The target is a DUF6176 family protein from Halorubellus: MTEVQLARCEVRSGKEDRIRDWYETLANDRFSETAASLVSEGTLTESAFLQQNEGGASYLYVLMEWTDSDDAPPSADETLAIVEEHHDVLAETLVGEDWEELEPLGHMVNPER

The starting design is a 71-residue helical minibinder: SGKRWRKLIAAVVEYLSDKLTEEEKEEIKSIFDQVLDENPGMSQMEIRLLLLFFMPQIKEGNLDKIRALVQ

Co-folded model of the target and the binder:
Amino acid sequence: MTEVQLARCEVRSGKEDRIRDWYETLANDRFSETAASLVSEGTLTESAFLQQNEGGASYLYVLMEWTDSDDAPPSADETLAIVEEHHDVLAETLVGEDWEELEPLGHMVNPER
Amino acid sequence: SGKRWRKLIAAVVEYLSDKLTEEEKEEIKSIFDQVLDENPGMSQMEIRLLLLFFMPQIKEGNLDKIRALVQ
Repeated sequence: MTEVQLARCEVRSGKEDRIRDWYETLANDRFSETAASLVSEGTLTESAFLQQNEGGASYLYVLMEWTDSDDAPPSADETLAIVEEHHDVLAETLVGEDWEELEPLGHMVNPER
Repeated sequence: SGKRWRKLIAAVVEYLSDKLTEEEKEEIKSIFDQVLDENPGMSQMEIRLLLLFFMPQIKEGNLDKIRALVQ
């Protein structure tokens, strides 16, 4: 059975477009590197959401689904490079990298997928 | 348990470790293993966040915060 977790972190004021651009890069222009990192971490899905509030703090939400396999995936330099760069972007854009995990209530997966 | 993460931290240490001795690299991996061993209930997200906590310390070659985890 796969694990699913949701965490959020406050985005530094004025960094919302930096986060939008970065996730667009991860999902499009550099997707092969992104996919390699998902394999290495045992991630089945990573979905990112930006909540931009009027008059308040913005939040980055990351929903991750993890394989329940403990197999050791290969590690490649391209995986490590994008993992490092991703960390650098998060350090630039997030307040303190203080992640708040939300309580999981259920994970219903279509058996046909 | 945690075999995938233990393999990943080893690769990360080698990739980022321009400023570390071989002894320091082994110490980092040992501490990561110890945290996982002592906390078998950690979620995958918590382990990922632990790895993200390690990365800037490895890059800077300053292990004080990593060592503090096992005080």

The site on the target mixes acidic and hydrophobic surfaces. One helix presents Glu41, and another carries Leu80, Glu84, His87 and Asp88. Strands contribute Glu46, Met64, Trp66 and Trp99, while a loop around Asp70 offers backbone groups for hydrogen bonding. The binder meets these mainly with its first and third helices.

All structures and binding outcomes here come from computation, with nothing measured. Each mutant is built on and compared with the best design so far, called the template.

What happens with glutamine in place of Lys59? This third-helix lysine forms salt bridges with the target's Glu84 and Asp88.

Result: The change is predicted to be damaging. Glutamine hydrogen-bonds to Glu84, but a neutral amide is probably a poor substitute for a positive charge beside these acids.

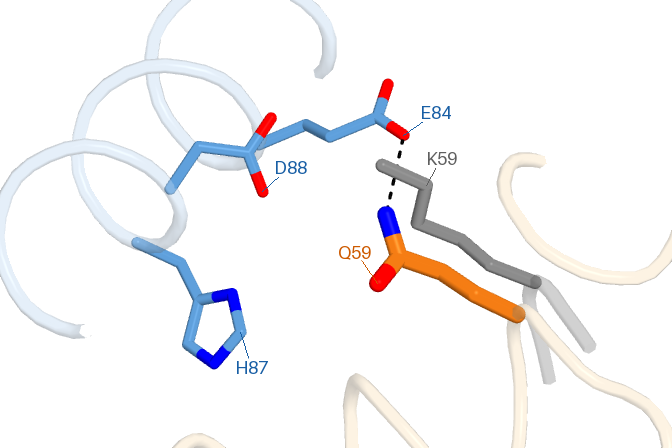
Glutamine (orange) in place of Lys59 (gray), with the target's Glu84, His87 and Asp88 in blue. In every panel, a dashed line is a polar contact in that particular model; the description keeps to bonds found in a majority of the models.

How about arginine in place of Leu8 and glutamate in place of Ala11? In the first helix, the leucine rests against target Glu41 and the alanine against target Leu80.

Result: The pair is predicted to be tolerated, without gain, so the template stays. Arg8 only grazes the target, while Glu11 hydrogen-bonds to target Ser75. Other hydrogen bonds appear, perhaps offset by the loss of binder Lys59's bridge to Asp88.

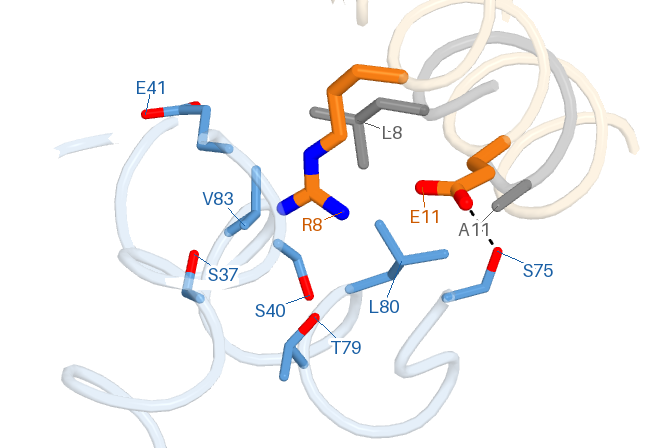
Arginine in place of Leu8 and glutamate in place of Ala11, with target residues including Glu41, Ser75 and Leu80.

Does arginine in place of Lys7 matter? This first-helix lysine just brushes Ala72 and Pro73 in the target's loop.

Result: The mutant comes out level in the prediction and is set aside. Arginine reaches the backbone of Ala72, but that hydrogen bond apparently adds little.

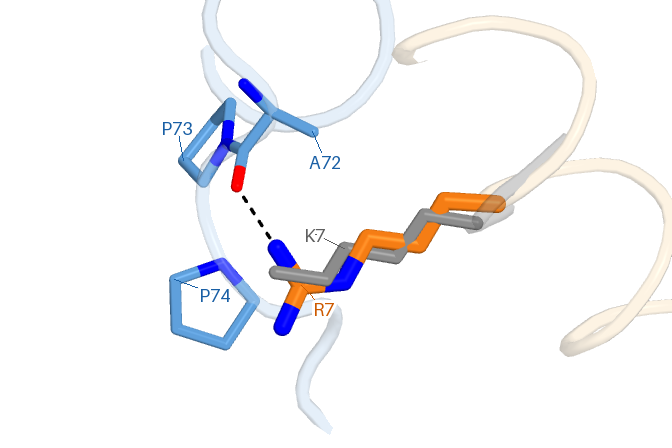
Arginine in place of Lys7, with target Ala72, Pro73 and Pro74.

What about asparagine in place of Leu49, which lies against target Trp99 from the third helix?

Result: This is computed to be unfavorable. Asparagine still touches Trp99, but a polar amide likely suits the aromatic surface less well. Binder Lys59 also loses its bridge to Asp88.

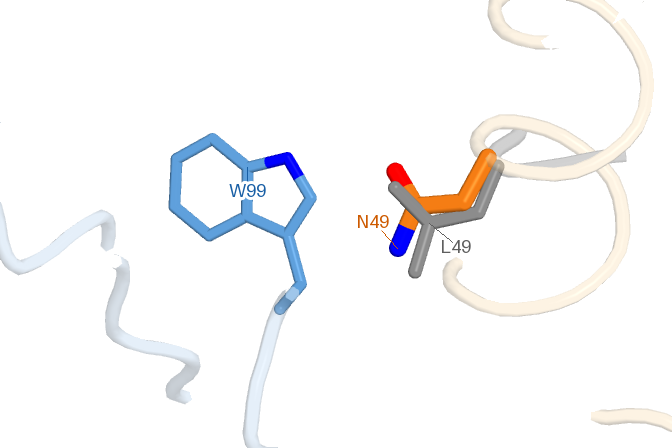
Asparagine in place of Leu49, with target Trp99.

How does phenylalanine fare in place of Ala11, the small residue touching target Leu80?

Result: The mutant comes out behind in the prediction. It cannot be placed reliably on the target, so crowding by the rigid ring is only a guess.

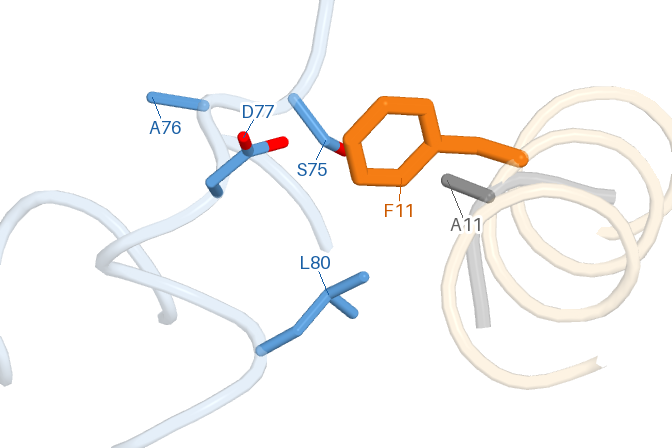
Phenylalanine in place of Ala11, with target Ser75, Ala76, Asp77 and Leu80.

What does histidine do in place of Leu8, which sits against target Glu41?

Result: The change is computed to be neutral and is not kept. Histidine retains the contact and hydrogen-bonds to Glu41, while binder Met55 loses touch with target Val83. The effects may cancel.

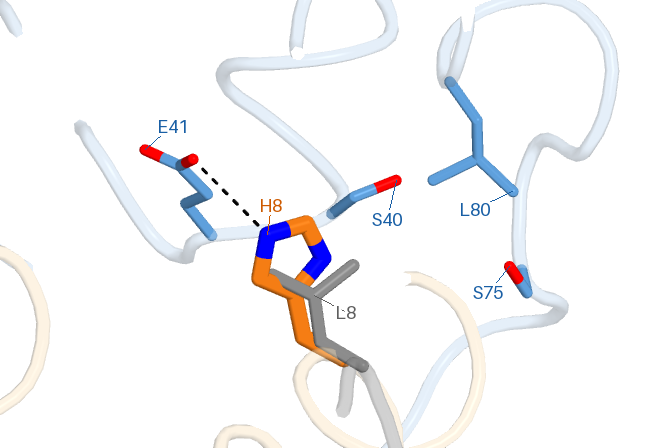
Histidine in place of Leu8, with target Ser40, Glu41, Ser75 and Leu80.

What follows from tyrosine in place of Gln44? The glutamine begins the third helix, against target Trp66.

Result: Tyrosine is predicted to be severely damaging. No dependable binding arrangement emerges, possibly because the ring does not fit so near the target's strands.

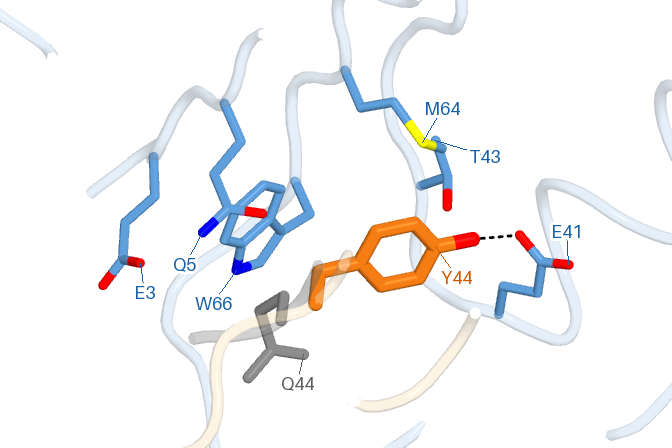
Tyrosine in place of Gln44, with target residues including Glu3, Met64 and Trp66.

What about tyrosine in place of Leu16 together with tryptophan in place of Leu52? Leu16, in the first helix, touches target Glu84, and Leu52, in the third, touches target His87.

Result: This mutant comes out far ahead in the prediction and becomes the template. Tyr16 hydrogen-bonds to Glu84, and Trp52 spreads across the target's His86, His87 and Leu90. Binder Arg4 and Lys7 also find new backbone partners. A hydroxyl suits an acid and a broad ring covers more surface, so both changes may contribute.

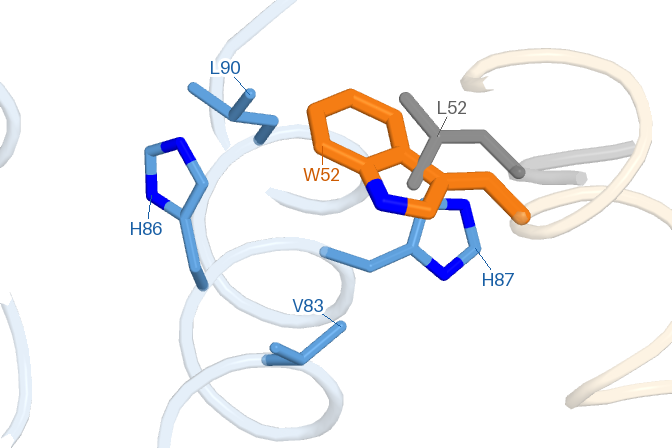
Tryptophan in place of Leu52, with target Val83, His86, His87 and Leu90.

How does phenylalanine compare in place of Met45? This third-helix methionine contacts target Met64 and Trp99, and its backbone hydrogen-bonds to target Gln5.

Result: The change is computed to be favorable and joins the template. Phenylalanine preserves those contacts and also reaches the target's Ala7 and Glu101. Its ring probably fills this largely hydrophobic patch more fully.

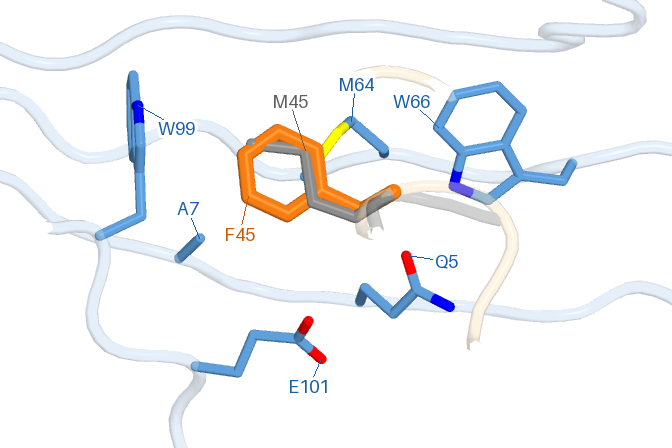
Phenylalanine in place of Met45, with target residues including Ala7, Met64, Trp99 and Glu101.

What happens with tryptophan in place of Tyr15? From the first helix, the tyrosine leans on target Leu80 and hydrogen-bonds to target Glu84.

Result: Tryptophan is predicted to be tolerated, but no better, and the template keeps tyrosine. The new ring contacts target Leu80 and Ala81, seemingly an even trade for the hydrogen bond.

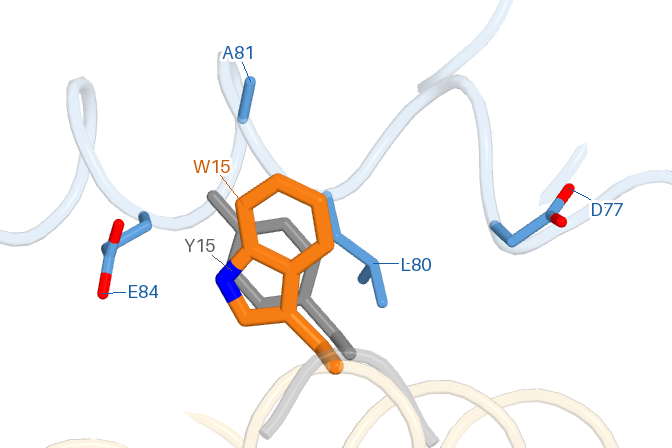
Tryptophan in place of Tyr15, with target Asp77, Leu80, Ala81 and Glu84.

How does arginine in place of Lys7 behave on this template? The lysine now touches target Pro73 and hydrogen-bonds to the backbone there and at Pro74.

Result: Again the prediction is level, and lysine stays. Arginine touches Pro73 without those hydrogen bonds, suggesting that they count for little.

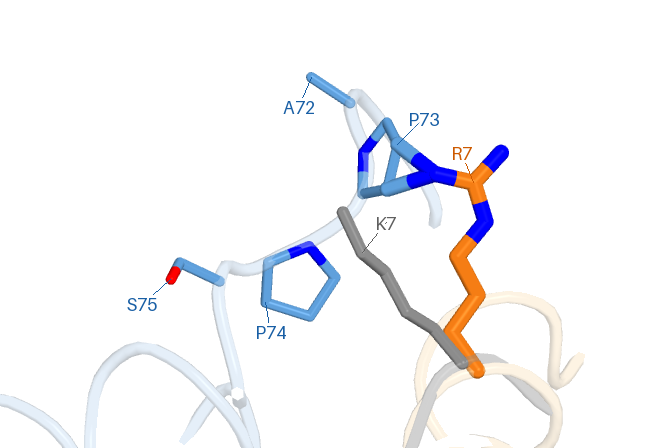
Arginine in place of Lys7, with target Ala72, Pro73, Pro74 and Ser75.

What is the effect of alanine in place of Pro56, which meets target His87 from within the third helix?

Result: Alanine is predicted to be advantageous and is carried forward. It hardly reaches His87, but binder Lys59 now lies against target Glu84 and bridges to Asp88. Proline disrupts helical hydrogen bonding, so removing it may let this stretch settle better.

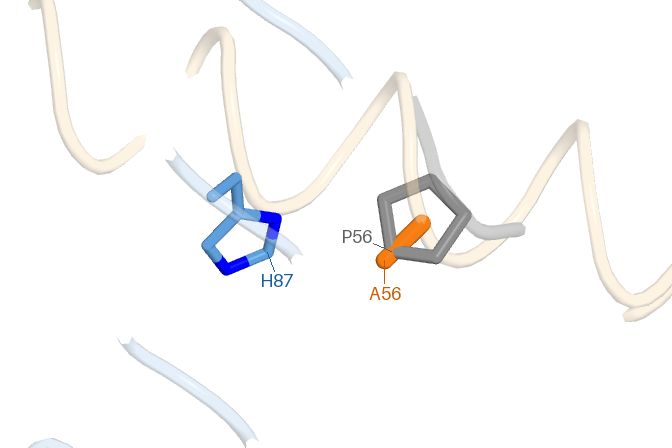
Alanine in place of Pro56, with target His87.

What comes of combining histidine in place of Arg4, methionine in place of Tyr15, and alanine in place of both Ser43 and Arg48? In the first helix, Arg4 hydrogen-bonds to the target's backbone at Val39 and Asp71, and Tyr15 to its Glu84. Ser43, in a loop, bonds to target Glu101. Arg48, in the third helix, bridges to target Glu41 and Glu46 and lies against Trp66.

Result: The combination is computed to be strongly unfavorable, leaving no trustworthy model of the complex. Losing the arginines' polar networks is a plausible cause, though no single change can be blamed.

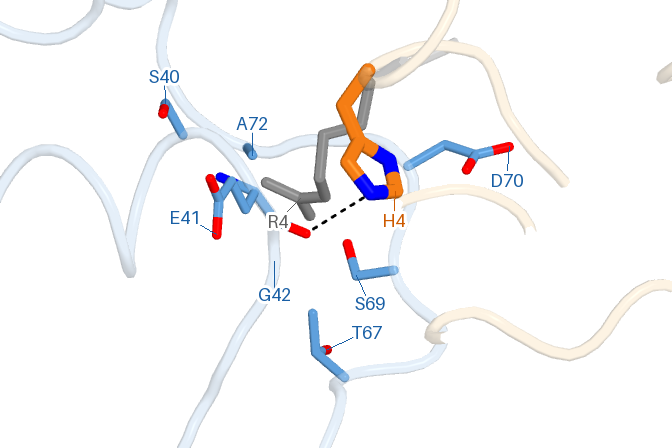
Histidine in place of Arg4, with target residues including Glu41, Ser69 and Asp70.

What about isoleucine in place of Leu8, methionine in place of Ile9, and arginine in place of both Lys29 and Lys59? Leu8 touches target Ser40, Glu41 and Ala76, and Lys59 pairs with target Glu84 and Asp88. Ile9 and Lys29, in the first and second helices, make no consistent target contact.

Result: The mutant comes out ahead in the prediction, and all four changes enter the template. Ile8 touches Glu41, Arg59 keeps the salt bridges, and Met9 and Arg29 stay off the interface. Binder Arg4 gains hydrogen bonds to target Ser40 and Asp70, but the contacts do not reveal which change helps.

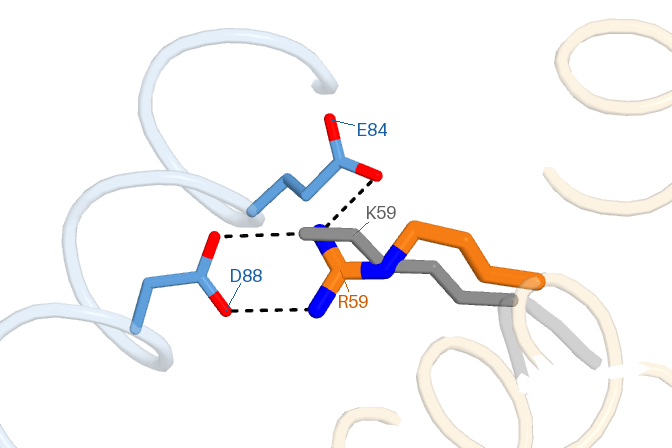
Arginine in place of Lys59, with target Glu84 and Asp88.

Does serine in place of Ala11 make a difference? The alanine now sits against target Ala76 and Asp77.

Result: Serine is computed to be neutral and is not adopted. It only skims target Leu80, so the alanine's contacts appear dispensable.

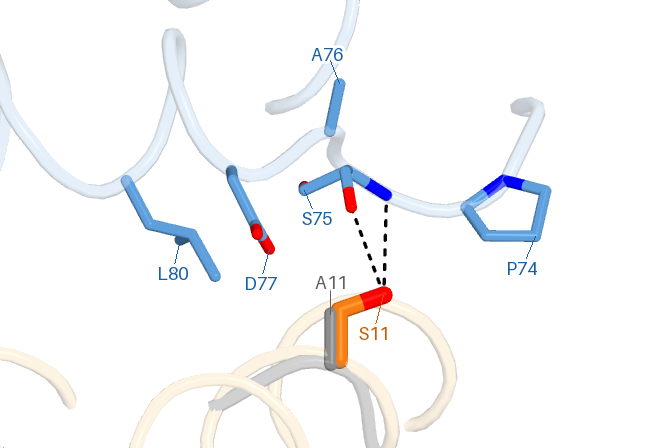
Serine in place of Ala11, with target residues including Ala76, Asp77 and Leu80.

What happens with leucine back in place of Trp52, whose ring spans target His86, His87 and Leu90?

Result: The reversal is predicted to be damaging. Leucine reaches only His87, supporting the idea that tryptophan's wider coverage helps in its own right.

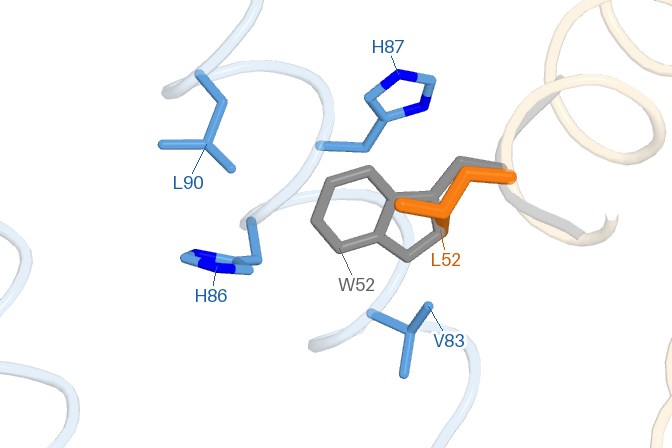
Leucine in place of Trp52, with target Val83, His86, His87 and Leu90.

The best design overall carries Ile8, Met9, Tyr16, Arg29, Phe45, Trp52, Ala56 and Arg59. It comes out far ahead of the start in the prediction, with a confidently modelled interface.

Its sequence is: SGKRWRKIMAAVVEYYSDKLTEEEKEEIRSIFDQVLDENPGMSQFEIRLLLWFFMAQIREGNLDKIRALVQ

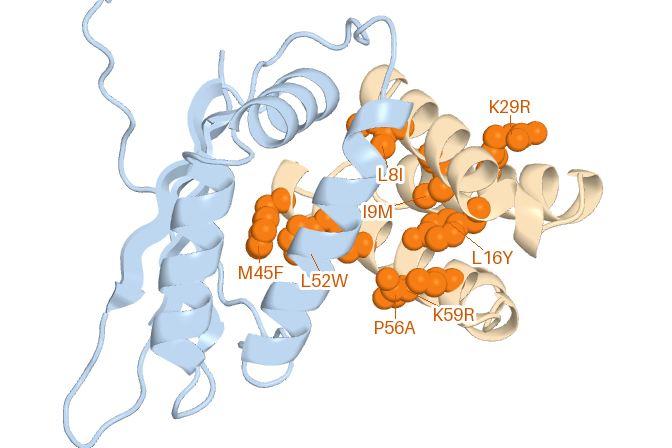
The final complex, with the target pale blue, the binder pale orange and side chains that differ from the start as orange spheres.

Against this target, the predictions favor a third helix with large hydrophobic side chains: phenylalanine at 45 and leucine at 49 by the target's Trp99, and tryptophan at 52 over its His86, His87 and Leu90. They also prefer alanine to proline at 56, and a positive charge at 59 facing target Glu84 and Asp88. The binder's Arg4 and Arg48 anchor polar networks around target Glu41, and its Tyr16 bonds to Glu84, although these were changed only alongside other residues.

Binder positions 7, 8 and 15 allow some latitude, as does 11, short of phenylalanine. The predictions argue against tyrosine at 44, a small polar residue at 49, shrinking 52, neutralizing 59, and stripping the polar groups from 4, 15, 43 and 48 together.